Engineer: The target is a BolA family protein: MSIAATMEAKLKEAFAPERLMVINESHLHAGHHHVVGGHHAEFDGKGETHFRIRIVSPKFTGMSRIERHRAVNAALAGEFDAGLHALAIEPSAPGEKTRW

The starting binder is an antibody Fv: VH: QVQLQQSGPRLVRPSQTLSLTCAISGDSITRPLVDWSWIRQSPSRGLEWLGRTYYYGRLFNDYAVSVKSRITVNPDTSRNQFTLQLNSVTPEDTALYYCARTGGERSGSGLYFAYWGQGTLVTVSS VL: QSALTQPASVSGSPGQSITISCTGTSSDIEAFEDVSWYQQHPDKAPKVLLYEVSKRPSGVSSRFSGSKSGNTASLTISGLQAEDQADYHCSSLDYFFRTVFGGGTKLTVL

In silico complex, binder last:
């Protein structure tokens, strides 16, 4: 099962969202550099390393923005161990304005 | 009263590891809904957030992209402190390093840095 | 390069009002809901002036006010005083909930 499919299943279970988008943005990070053994290396943009989560859930009602980010990151902690590098999160409660 | 006391060497040779410690008094590293961060400042780059540790059922870490391959932030709940390790340093890592905690008296109300350590000027030079 | 752009310097005379801008330049910056402003005097750690765009912590003068429009936040200092001469930094959050600082603005009071 892909990282994306696993994340979608976990987010559905944890938050019962009214709207959920799990968007692979790894291709936007192709060419990023990091040092490996004194040499630069690049992400090739083809993996499952960078995602955007757009989520509307009644469970976010009454949560601050920091609480929502903490809850989503905690629900997906295992995916960081499996190769997820970064997770952009857009968490909303029902009735809040979204940018998407 | 929350106080952050920094310690660690002020001179590091290129290619070595920069290591600093931030000791916390008047608060707990496991305080909910706050971040314990390392921030550095240099004339060429200004203020630069490096990474954080925070407690949410367990301890989590998060790092700036620019240093992610070289940085570790190590929380130590038994000593109530957290440590910065930055590997493979170059002269560009010369900076004034701060530890800082987010939030005021009301946890979760904002992600602003209300409490700062005294700062440690670290020079990376042979 | 910072994802938040500030002017390098601004100046004003005692009693005037001045405004310092902070503009997001990356699609990963949130809608400026968590913009903070810090004042930093020489050899001192930054001190927070505003958070969440316009909220003042206890003990911060009402001469400091904040606003935003689109992807630009503004710090306004009214009734400028000599002790306001300092560096000013904005910060915001990206969508990864990580802090990003602007490049800083040196305020000179003439």
């Amino acid at each position: 099962m892909s990282i994306a499919a696993t994340m979608e299943a976990k987010l559905k279970e944890a938050f019962a969202p009214e709207r959920l988008m799990v968007i692979n943005e790894s291709h936007l990070h192709a060419g990023h550099h990091h040092v490996v053994g004194g040499h630069h290396a690049e992400f090739d943009g083809k993996g499952e390393t960078h995602f955007r989560i757009r989520i509307v859930s009644p469970k976010f009602t009454g949560m601050s923005r920091i609480e929502r980010h903490r809850a989503v990151n905690a629900a997906l902690a295992g995916e960081f161990d499996a190769g997820l590098h970064a997770l952009a999160i857009e968490p909303s409660a029902p009735g809040e304005k979204t940018r998407w | 009263q929350v106080q952050l006391q920094q310690s660690g060497p002020r001179l590091v040779r290129p290619s070595q590891t920069l290591s600093l410690t931030c000791a916390i008094s008047g608060d707990s590293i496991t305080r909910p809904l706050v971040d314990w961060s390392w921030i550095r400042q240099s004339p060429s780059r200004g203020l630069e957030w490096l990474g954080r540790t925070y407690y949410y059922g367990r301890l989590f870490n998060d790092y700036a992209v620019s240093v992610k391959s070289r940085i570790t932030v190590n929380p130590d709940t038994s000593r109530n402190q957290f440590t910065l390790q930055l590997n493979s340093v170059t002269p560009e890592d010369t900076a004034l390093y701060y530890c800082a905690r987010t939030g005021g008296e009301r946890s979760g109300s904002g992600l602003y840095f209300a409490y700062w350590g005294q700062g440690t000027l670290v020079t990376v030079s042979s | 390069q910072s994802a938040l752009t500030q002017p390098a310097s601004v100046s004003g005379s005692p009693g005037q009002s001045i405004t310092i801008s902070c503009t997001g330049t990356s699609s990963d910056i949130e809608a400026f809901e968590d913009v903070s402003w810090y004042q930093q005097h020489p050899d001192k750690a930054p001190k927070v002036l505003l958070y969440e765009v316009s909220k003042r912590p206890s003990g911060v003068s009402s001469r400091f006010s904040g606003s935003k429009s689109g992807n630009t936040a503004s710090l306004t200092i009214s009734g400028l005083q000599a002790e306001d001469q300092a560096d000013y930094h904005c910060s915001s959050l990206d969508y990864f909930f990580r802090t990003v600082f602007g490049g800083g603005t040196k305020l000179t009071v003439l």

Where do they meet?

Analyst: The heavy chain sits on a target helix, around Ile66, Arg70 and Ala74. The light chain meets Arg65 on that helix and lays CDR-L3 along the strand from Ala86 to Ile89. Antibody residues are labelled heavy or light, and all others are the target's. Numbering is sequential along each chain, not an antibody scheme. The structures and binding effects are computed rather than measured, so they may be mistaken.

Engineer: Light Phe32 has no stable target contact. After light Phe32 to Tyr, how well does the antibody bind?

Analyst: It is predicted to bind about as well as before. The tyrosine only grazes Arg99, so its hydroxyl seems to add little. The starting antibody remains the working design.

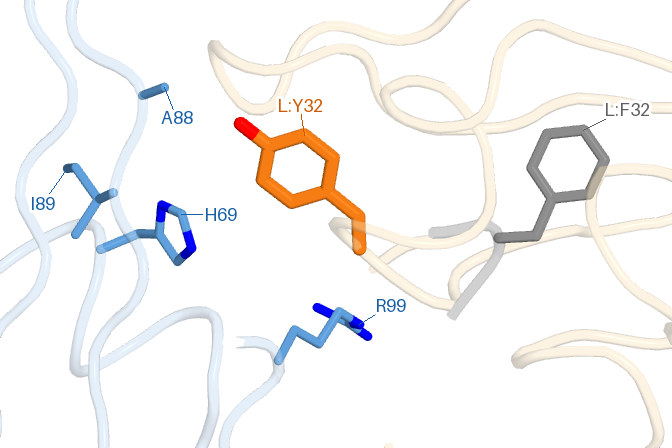
Light Phe32 to Tyr is shown near His69, Ala88, Ile89 and Arg99, with the old side chain gray, the new one orange and target residues blue. Here and below, any dashes link polar atoms that lie close in one sampled model; the text follows the consensus of the predictions, so the two can differ.

Engineer: Heavy Tyr54 rests on Arg70, and light Phe96 covers Ala86, Leu87 and Ala88. Is heavy Tyr54 to Asp with light Phe96 to Met an upgrade or a downgrade?

Analyst: A predicted downgrade. The aspartate stays against Arg70 and adds a salt bridge, but the methionine holds only Ala86. Lost strand coverage may outweigh the new charge pair, though neither substitution is isolated.

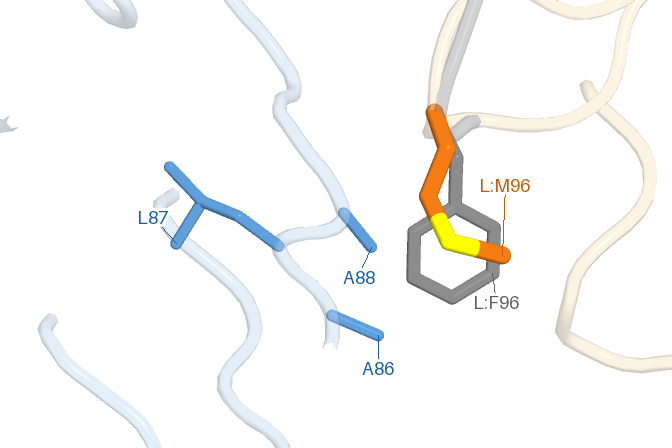
Light Phe96 to Met is shown beside Ala86, Leu87 and Ala88.

Engineer: Heavy Asp35 forms a salt bridge with Arg70, which heavy Tyr54 also touches. Does heavy Asp35 to Tyr with heavy Tyr54 to Phe make a better binder?

Analyst: No, it is predicted worse. The phenylalanine still meets Arg70, while the new tyrosine leans on Ile66. Losing the salt bridge is a plausible cause, even though a close approach between like charges, heavy Arg52 and target Arg70, also disappears.

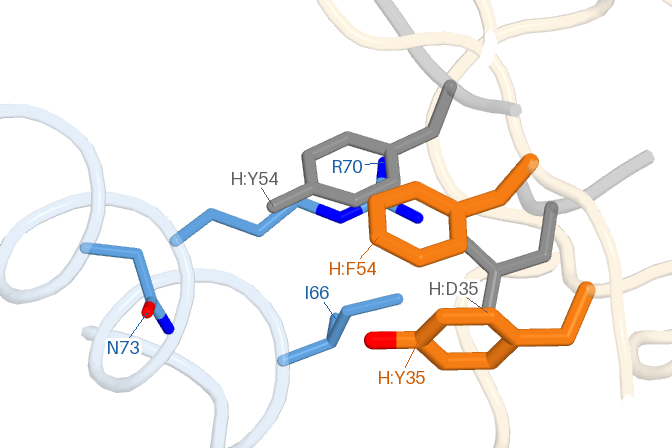
Heavy Asp35 to Tyr and heavy Tyr54 to Phe are shown with Ile66, Arg70 and Asn73.

Engineer: Heavy Gly110 has no lasting contact, and light Phe96 lies across the strand. How does heavy Gly110 to Ser with light Phe96 to Tyr alter the interaction?

Analyst: The predicted interaction is enhanced, and this mutant becomes the working design. The tyrosine retains Ala86, Leu87 and Ala88 and adds a hydrogen bond to His29. The serine finds no stable partner, but it could influence its loop's shape, so the credit cannot be assigned.

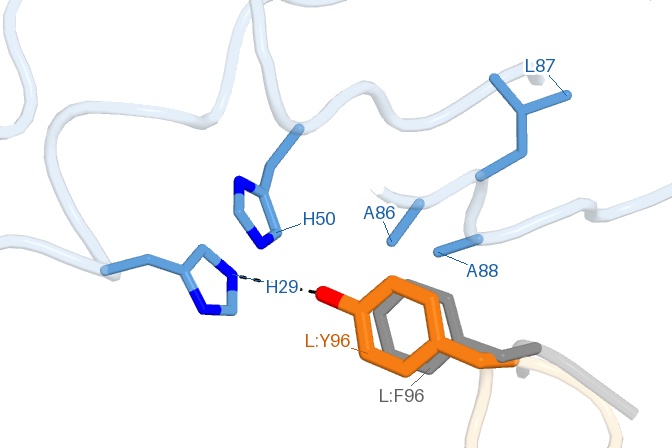
Light Phe96 to Tyr is shown with His29, His50, Ala86, Leu87 and Ala88.

Engineer: Given those contacts with His29 and the strand, how well does it bind after light Tyr96 to Leu?

Analyst: About as well, by prediction, so the tyrosine stays. Leucine loses the hydrogen bond but covers all three strand residues. That suggests nonpolar coverage matters more here than the hydroxyl or an aromatic ring.

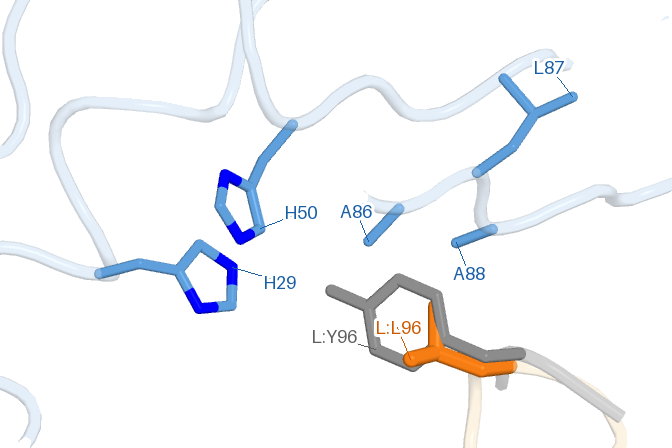
Light Tyr96 to Leu is shown with His29, His50, Ala86, Leu87 and Ala88.

Engineer: Light Glu30, originally paired with Arg65, now just brushes Arg99. Is light Glu30 to Tyr an upgrade or a downgrade?

Analyst: Neither; it is a predicted sideways move and is not kept. The tyrosine lies against Arg65, and light Tyr95 picks up Glu90, but these added contacts bring no evident benefit.

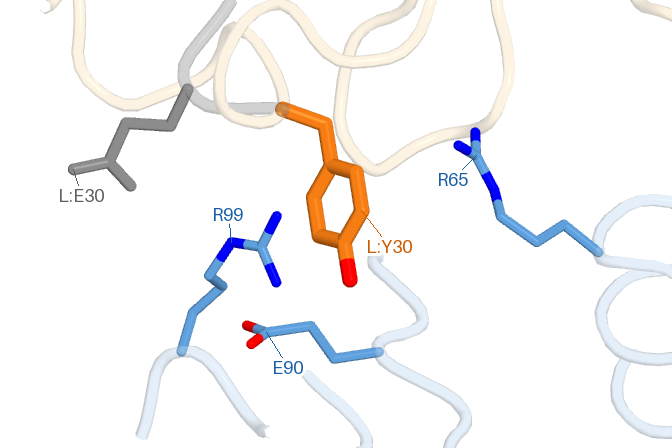
Light Glu30 to Tyr is shown near Arg65, Glu90 and Arg99.

Engineer: Heavy Tyr56 covers Arg70, Ala71 and Ala74, while light Tyr95 rests on Ala88. Does heavy Tyr56 to Asp with light Tyr95 to Met bind better?

Analyst: No, it is predicted comparable, and both tyrosines stay. The methionine preserves the Ala88 contact, while the aspartate only skims Arg70 and Ala74. Neither ring appears essential, although opposing effects could be cancelling.

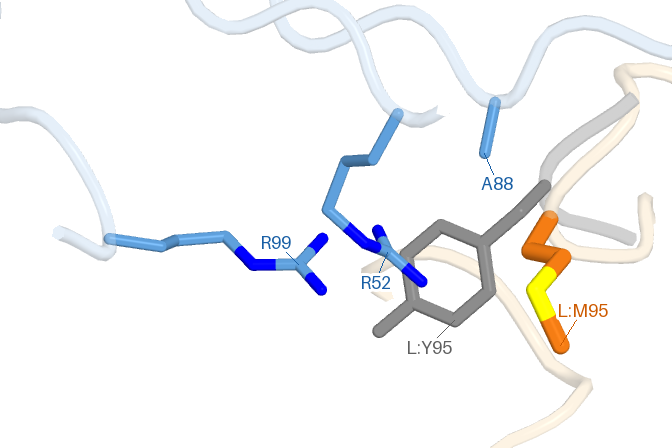
Light Tyr95 to Met is shown with target Arg52, Ala88 and Arg99.

Engineer: Light Leu93 grazes Arg65, and light Phe97 sits against Arg65, Ile66 and His69. What does light Leu93 to Arg with light Phe97 to Thr do to the interaction?

Analyst: The modelled interaction is diminished. The arginine hardly reaches Arg65, and the threonine holds only Ile66 and His69. Light Tyr95 gains Glu90, but heavy Asp35 loses its Arg70 salt bridge and heavy Phe60 comes off Ala74. A smaller side chain, added positive charge near Arg65, or both may unsettle the fit along the helix.

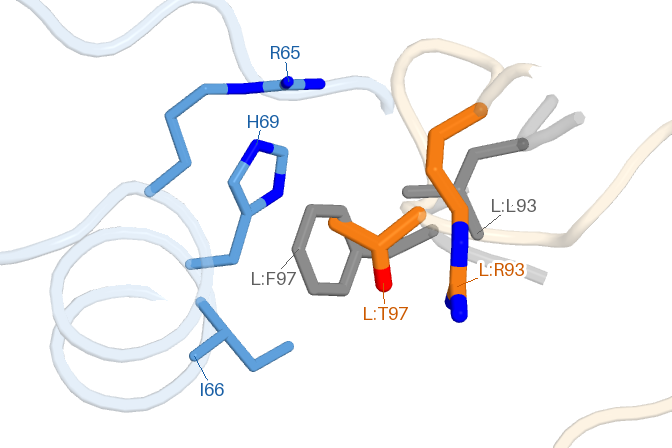
Light Phe97 to Thr and light Leu93 to Arg are shown with Arg65, Ile66 and His69.

Engineer: Heavy Leu33 touches Ile66 and Glu67. How is binding after heavy Leu33 to Ile?

Analyst: It is expected to be much the same, so the leucine stays. Isoleucine keeps Glu67, gives up Ile66 and makes a backbone hydrogen bond to Arg70, while light Tyr95 gains Glu90. The gains and loss may balance.

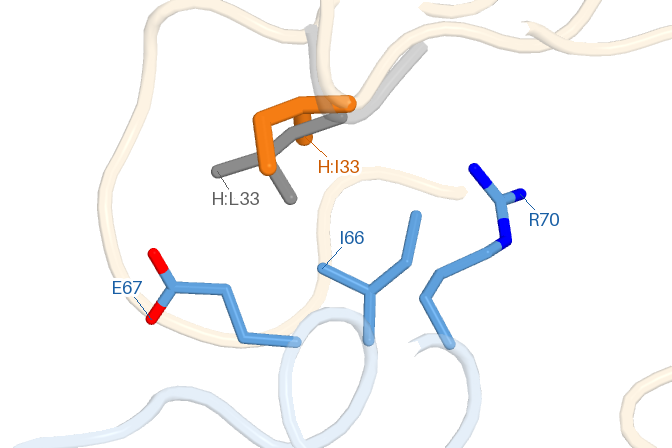
Heavy Leu33 to Ile is shown beside Ile66, Glu67 and Arg70.

Engineer: Heavy Gly108 lacks a stable contact, and light Tyr96 engages His29 and the strand. Is heavy Gly108 to Ile with light Tyr96 to Phe a step up or down?

Analyst: A predicted step down. The phenylalanine holds Ala86 and Leu87 but loses Ala88 and the His29 hydrogen bond. Since leucine manages without that bond, reduced strand coverage is a likelier cause. The isoleucine has no stable contact either, but replacing a flexible glycine could also strain CDR-H3.

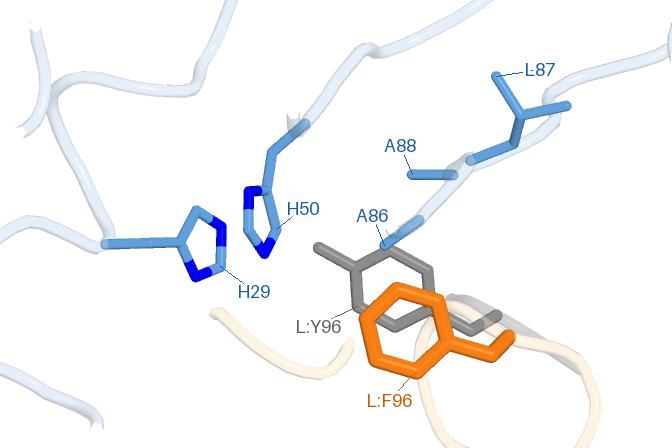
Light Tyr96 to Phe is shown with His29, His50, Ala86, Leu87 and Ala88.

Engineer: Light Ala31 makes glancing contact with Arg99. Is the light Ala31 to Gly mutant the better binder?

Analyst: No, it is predicted comparable and is not adopted. Glycine touches Arg99 just as faintly, so the methyl group probably contributes little.

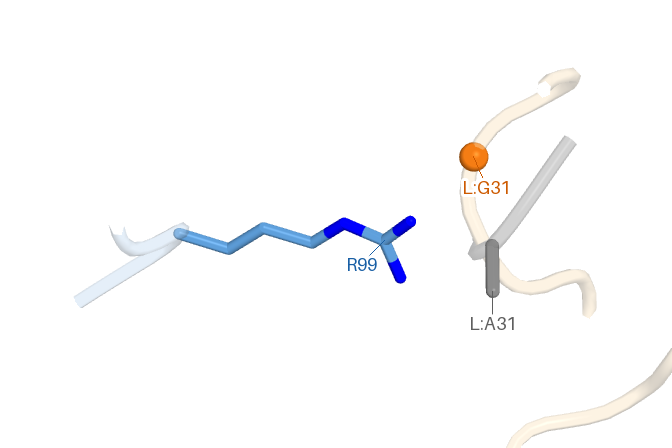
Light Ala31 to Gly is shown near Arg99.

Engineer: Heavy Asp35 pairs with Arg70. How does heavy Asp35 to Trp alter the interaction?

Analyst: The computed interaction is diminished. Tryptophan settles against Ile66, and the salt bridge is gone. This lone substitution echoes the earlier tyrosine there, suggesting that aromatic bulk cannot replace a negative charge facing Arg70.

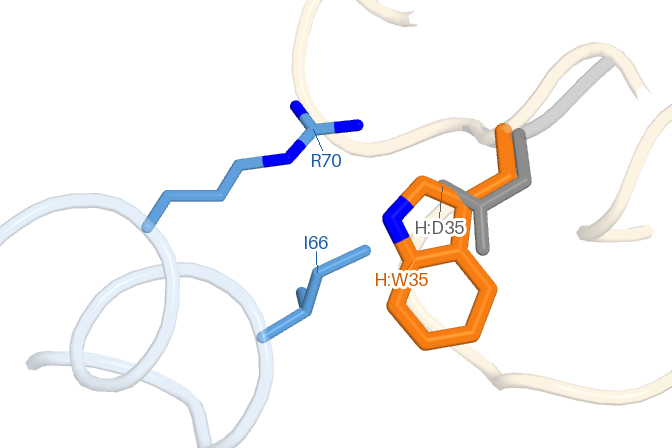
Heavy Asp35 to Trp is shown with Ile66 and Arg70.

Engineer: Heavy Phe60 rests on Ala74. After heavy Phe60 to Met, how well does the antibody bind?

Analyst: Less well, according to the prediction. Methionine only brushes Ala74 and Ala77. A flexible chain probably covers these small helix residues less snugly than a rigid ring does.

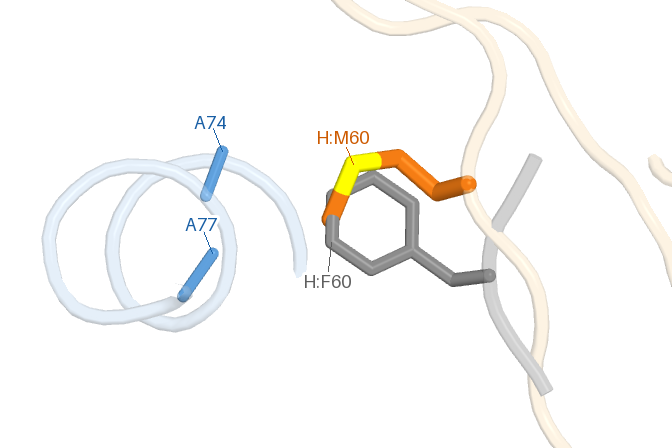
Heavy Phe60 to Met is shown beside Ala74 and Ala77.

Engineer: Light Tyr95 lies against Ala88. Is light Tyr95 to Glu an upgrade or a downgrade?

Analyst: A predicted upgrade, and it joins the working design. Glutamate trades the Ala88 contact for a salt bridge with target Arg52. Tyrosine and methionine both rest on Ala88 without pairing with that arginine, so complementary charge is the likely advantage.

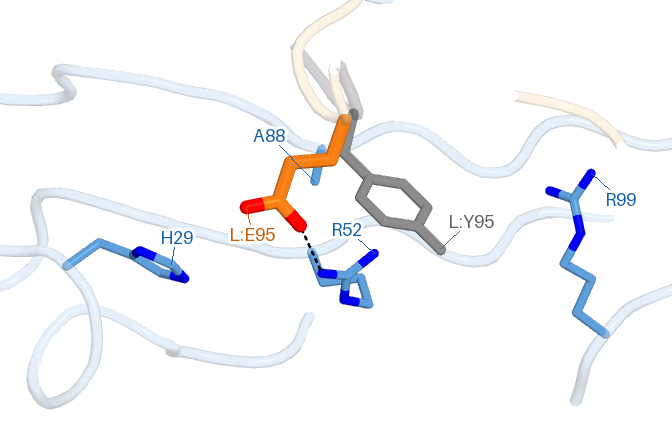
Light Tyr95 to Glu is shown with target His29, Arg52, Ala88 and Arg99.

Engineer: Heavy Val34 scarcely reaches Arg70. Does heavy Val34 to Ala give a better binder?

Analyst: No, it is predicted comparable, and the valine stays. Alanine makes a backbone hydrogen bond to Arg70, and the contacts do not explain why that brings no gain.

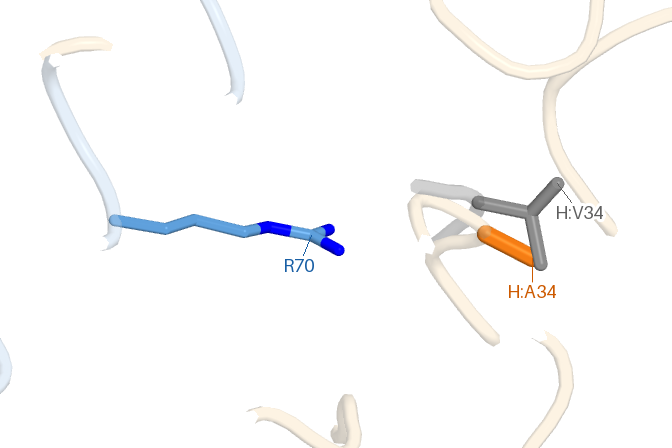
Heavy Val34 to Ala is shown beside Arg70.

Engineer: Which design comes out best overall?

Analyst: The one carrying heavy Gly110 to Ser, light Phe96 to Tyr and light Tyr95 to Glu. It is predicted to bind far better than the start, with a confidently modelled interface: VH: QVQLQQSGPRLVRPSQTLSLTCAISGDSITRPLVDWSWIRQSPSRGLEWLGRTYYYGRLFNDYAVSVKSRITVNPDTSRNQFTLQLNSVTPEDTALYYCARTGGERSGSSLYFAYWGQGTLVTVSS VL: QSALTQPASVSGSPGQSITISCTGTSSDIEAFEDVSWYQQHPDKAPKVLLYEVSKRPSGVSSRFSGSKSGNTASLTISGLQAEDQADYHCSSLDEYFRTVFGGGTKLTVL

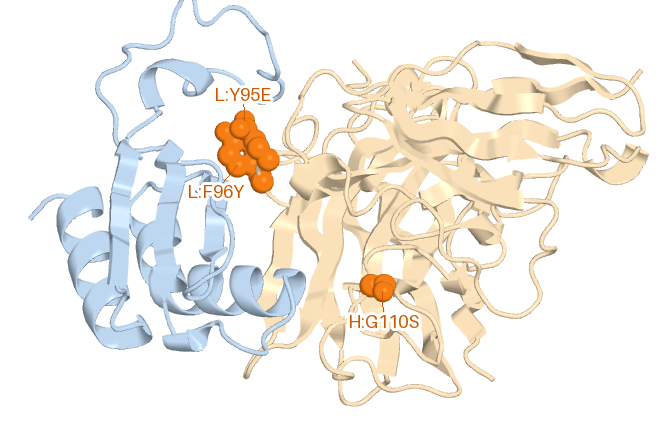
The whole final complex is shown with the target pale blue, the binder pale orange and the side chains that differ from the start as orange spheres.

Engineer: What does this target want from a binder?

Analyst: The predictions favor acidic side chains facing its arginines, most clearly heavy Asp35 at Arg70 and light Glu95 at target Arg52. In the final model, light Asp34 also pairs with Arg65, and light Glu30 with Arg99.

They also favor broad nonpolar coverage, with a ring at heavy Phe60 on Ala74, and tyrosine or leucine at light position 96 across Ala86, Leu87 and Ala88. The His29 hydrogen bond looks optional and is absent from the final model. Along the helix, light Phe97 covers Arg65, Ile66 and His69, heavy Leu111 meets Ile66, heavy Leu33 meets Glu67, and heavy Tyr54 and heavy Tyr56 lie against Arg70.

The predictions argue against trading heavy Asp35 for an aromatic residue or heavy Phe60 for methionine. Less certainly, because those substitutions come in pairs, they disfavor thinning the strand coverage, or shrinking light Phe97 while adding positive charge near Arg65.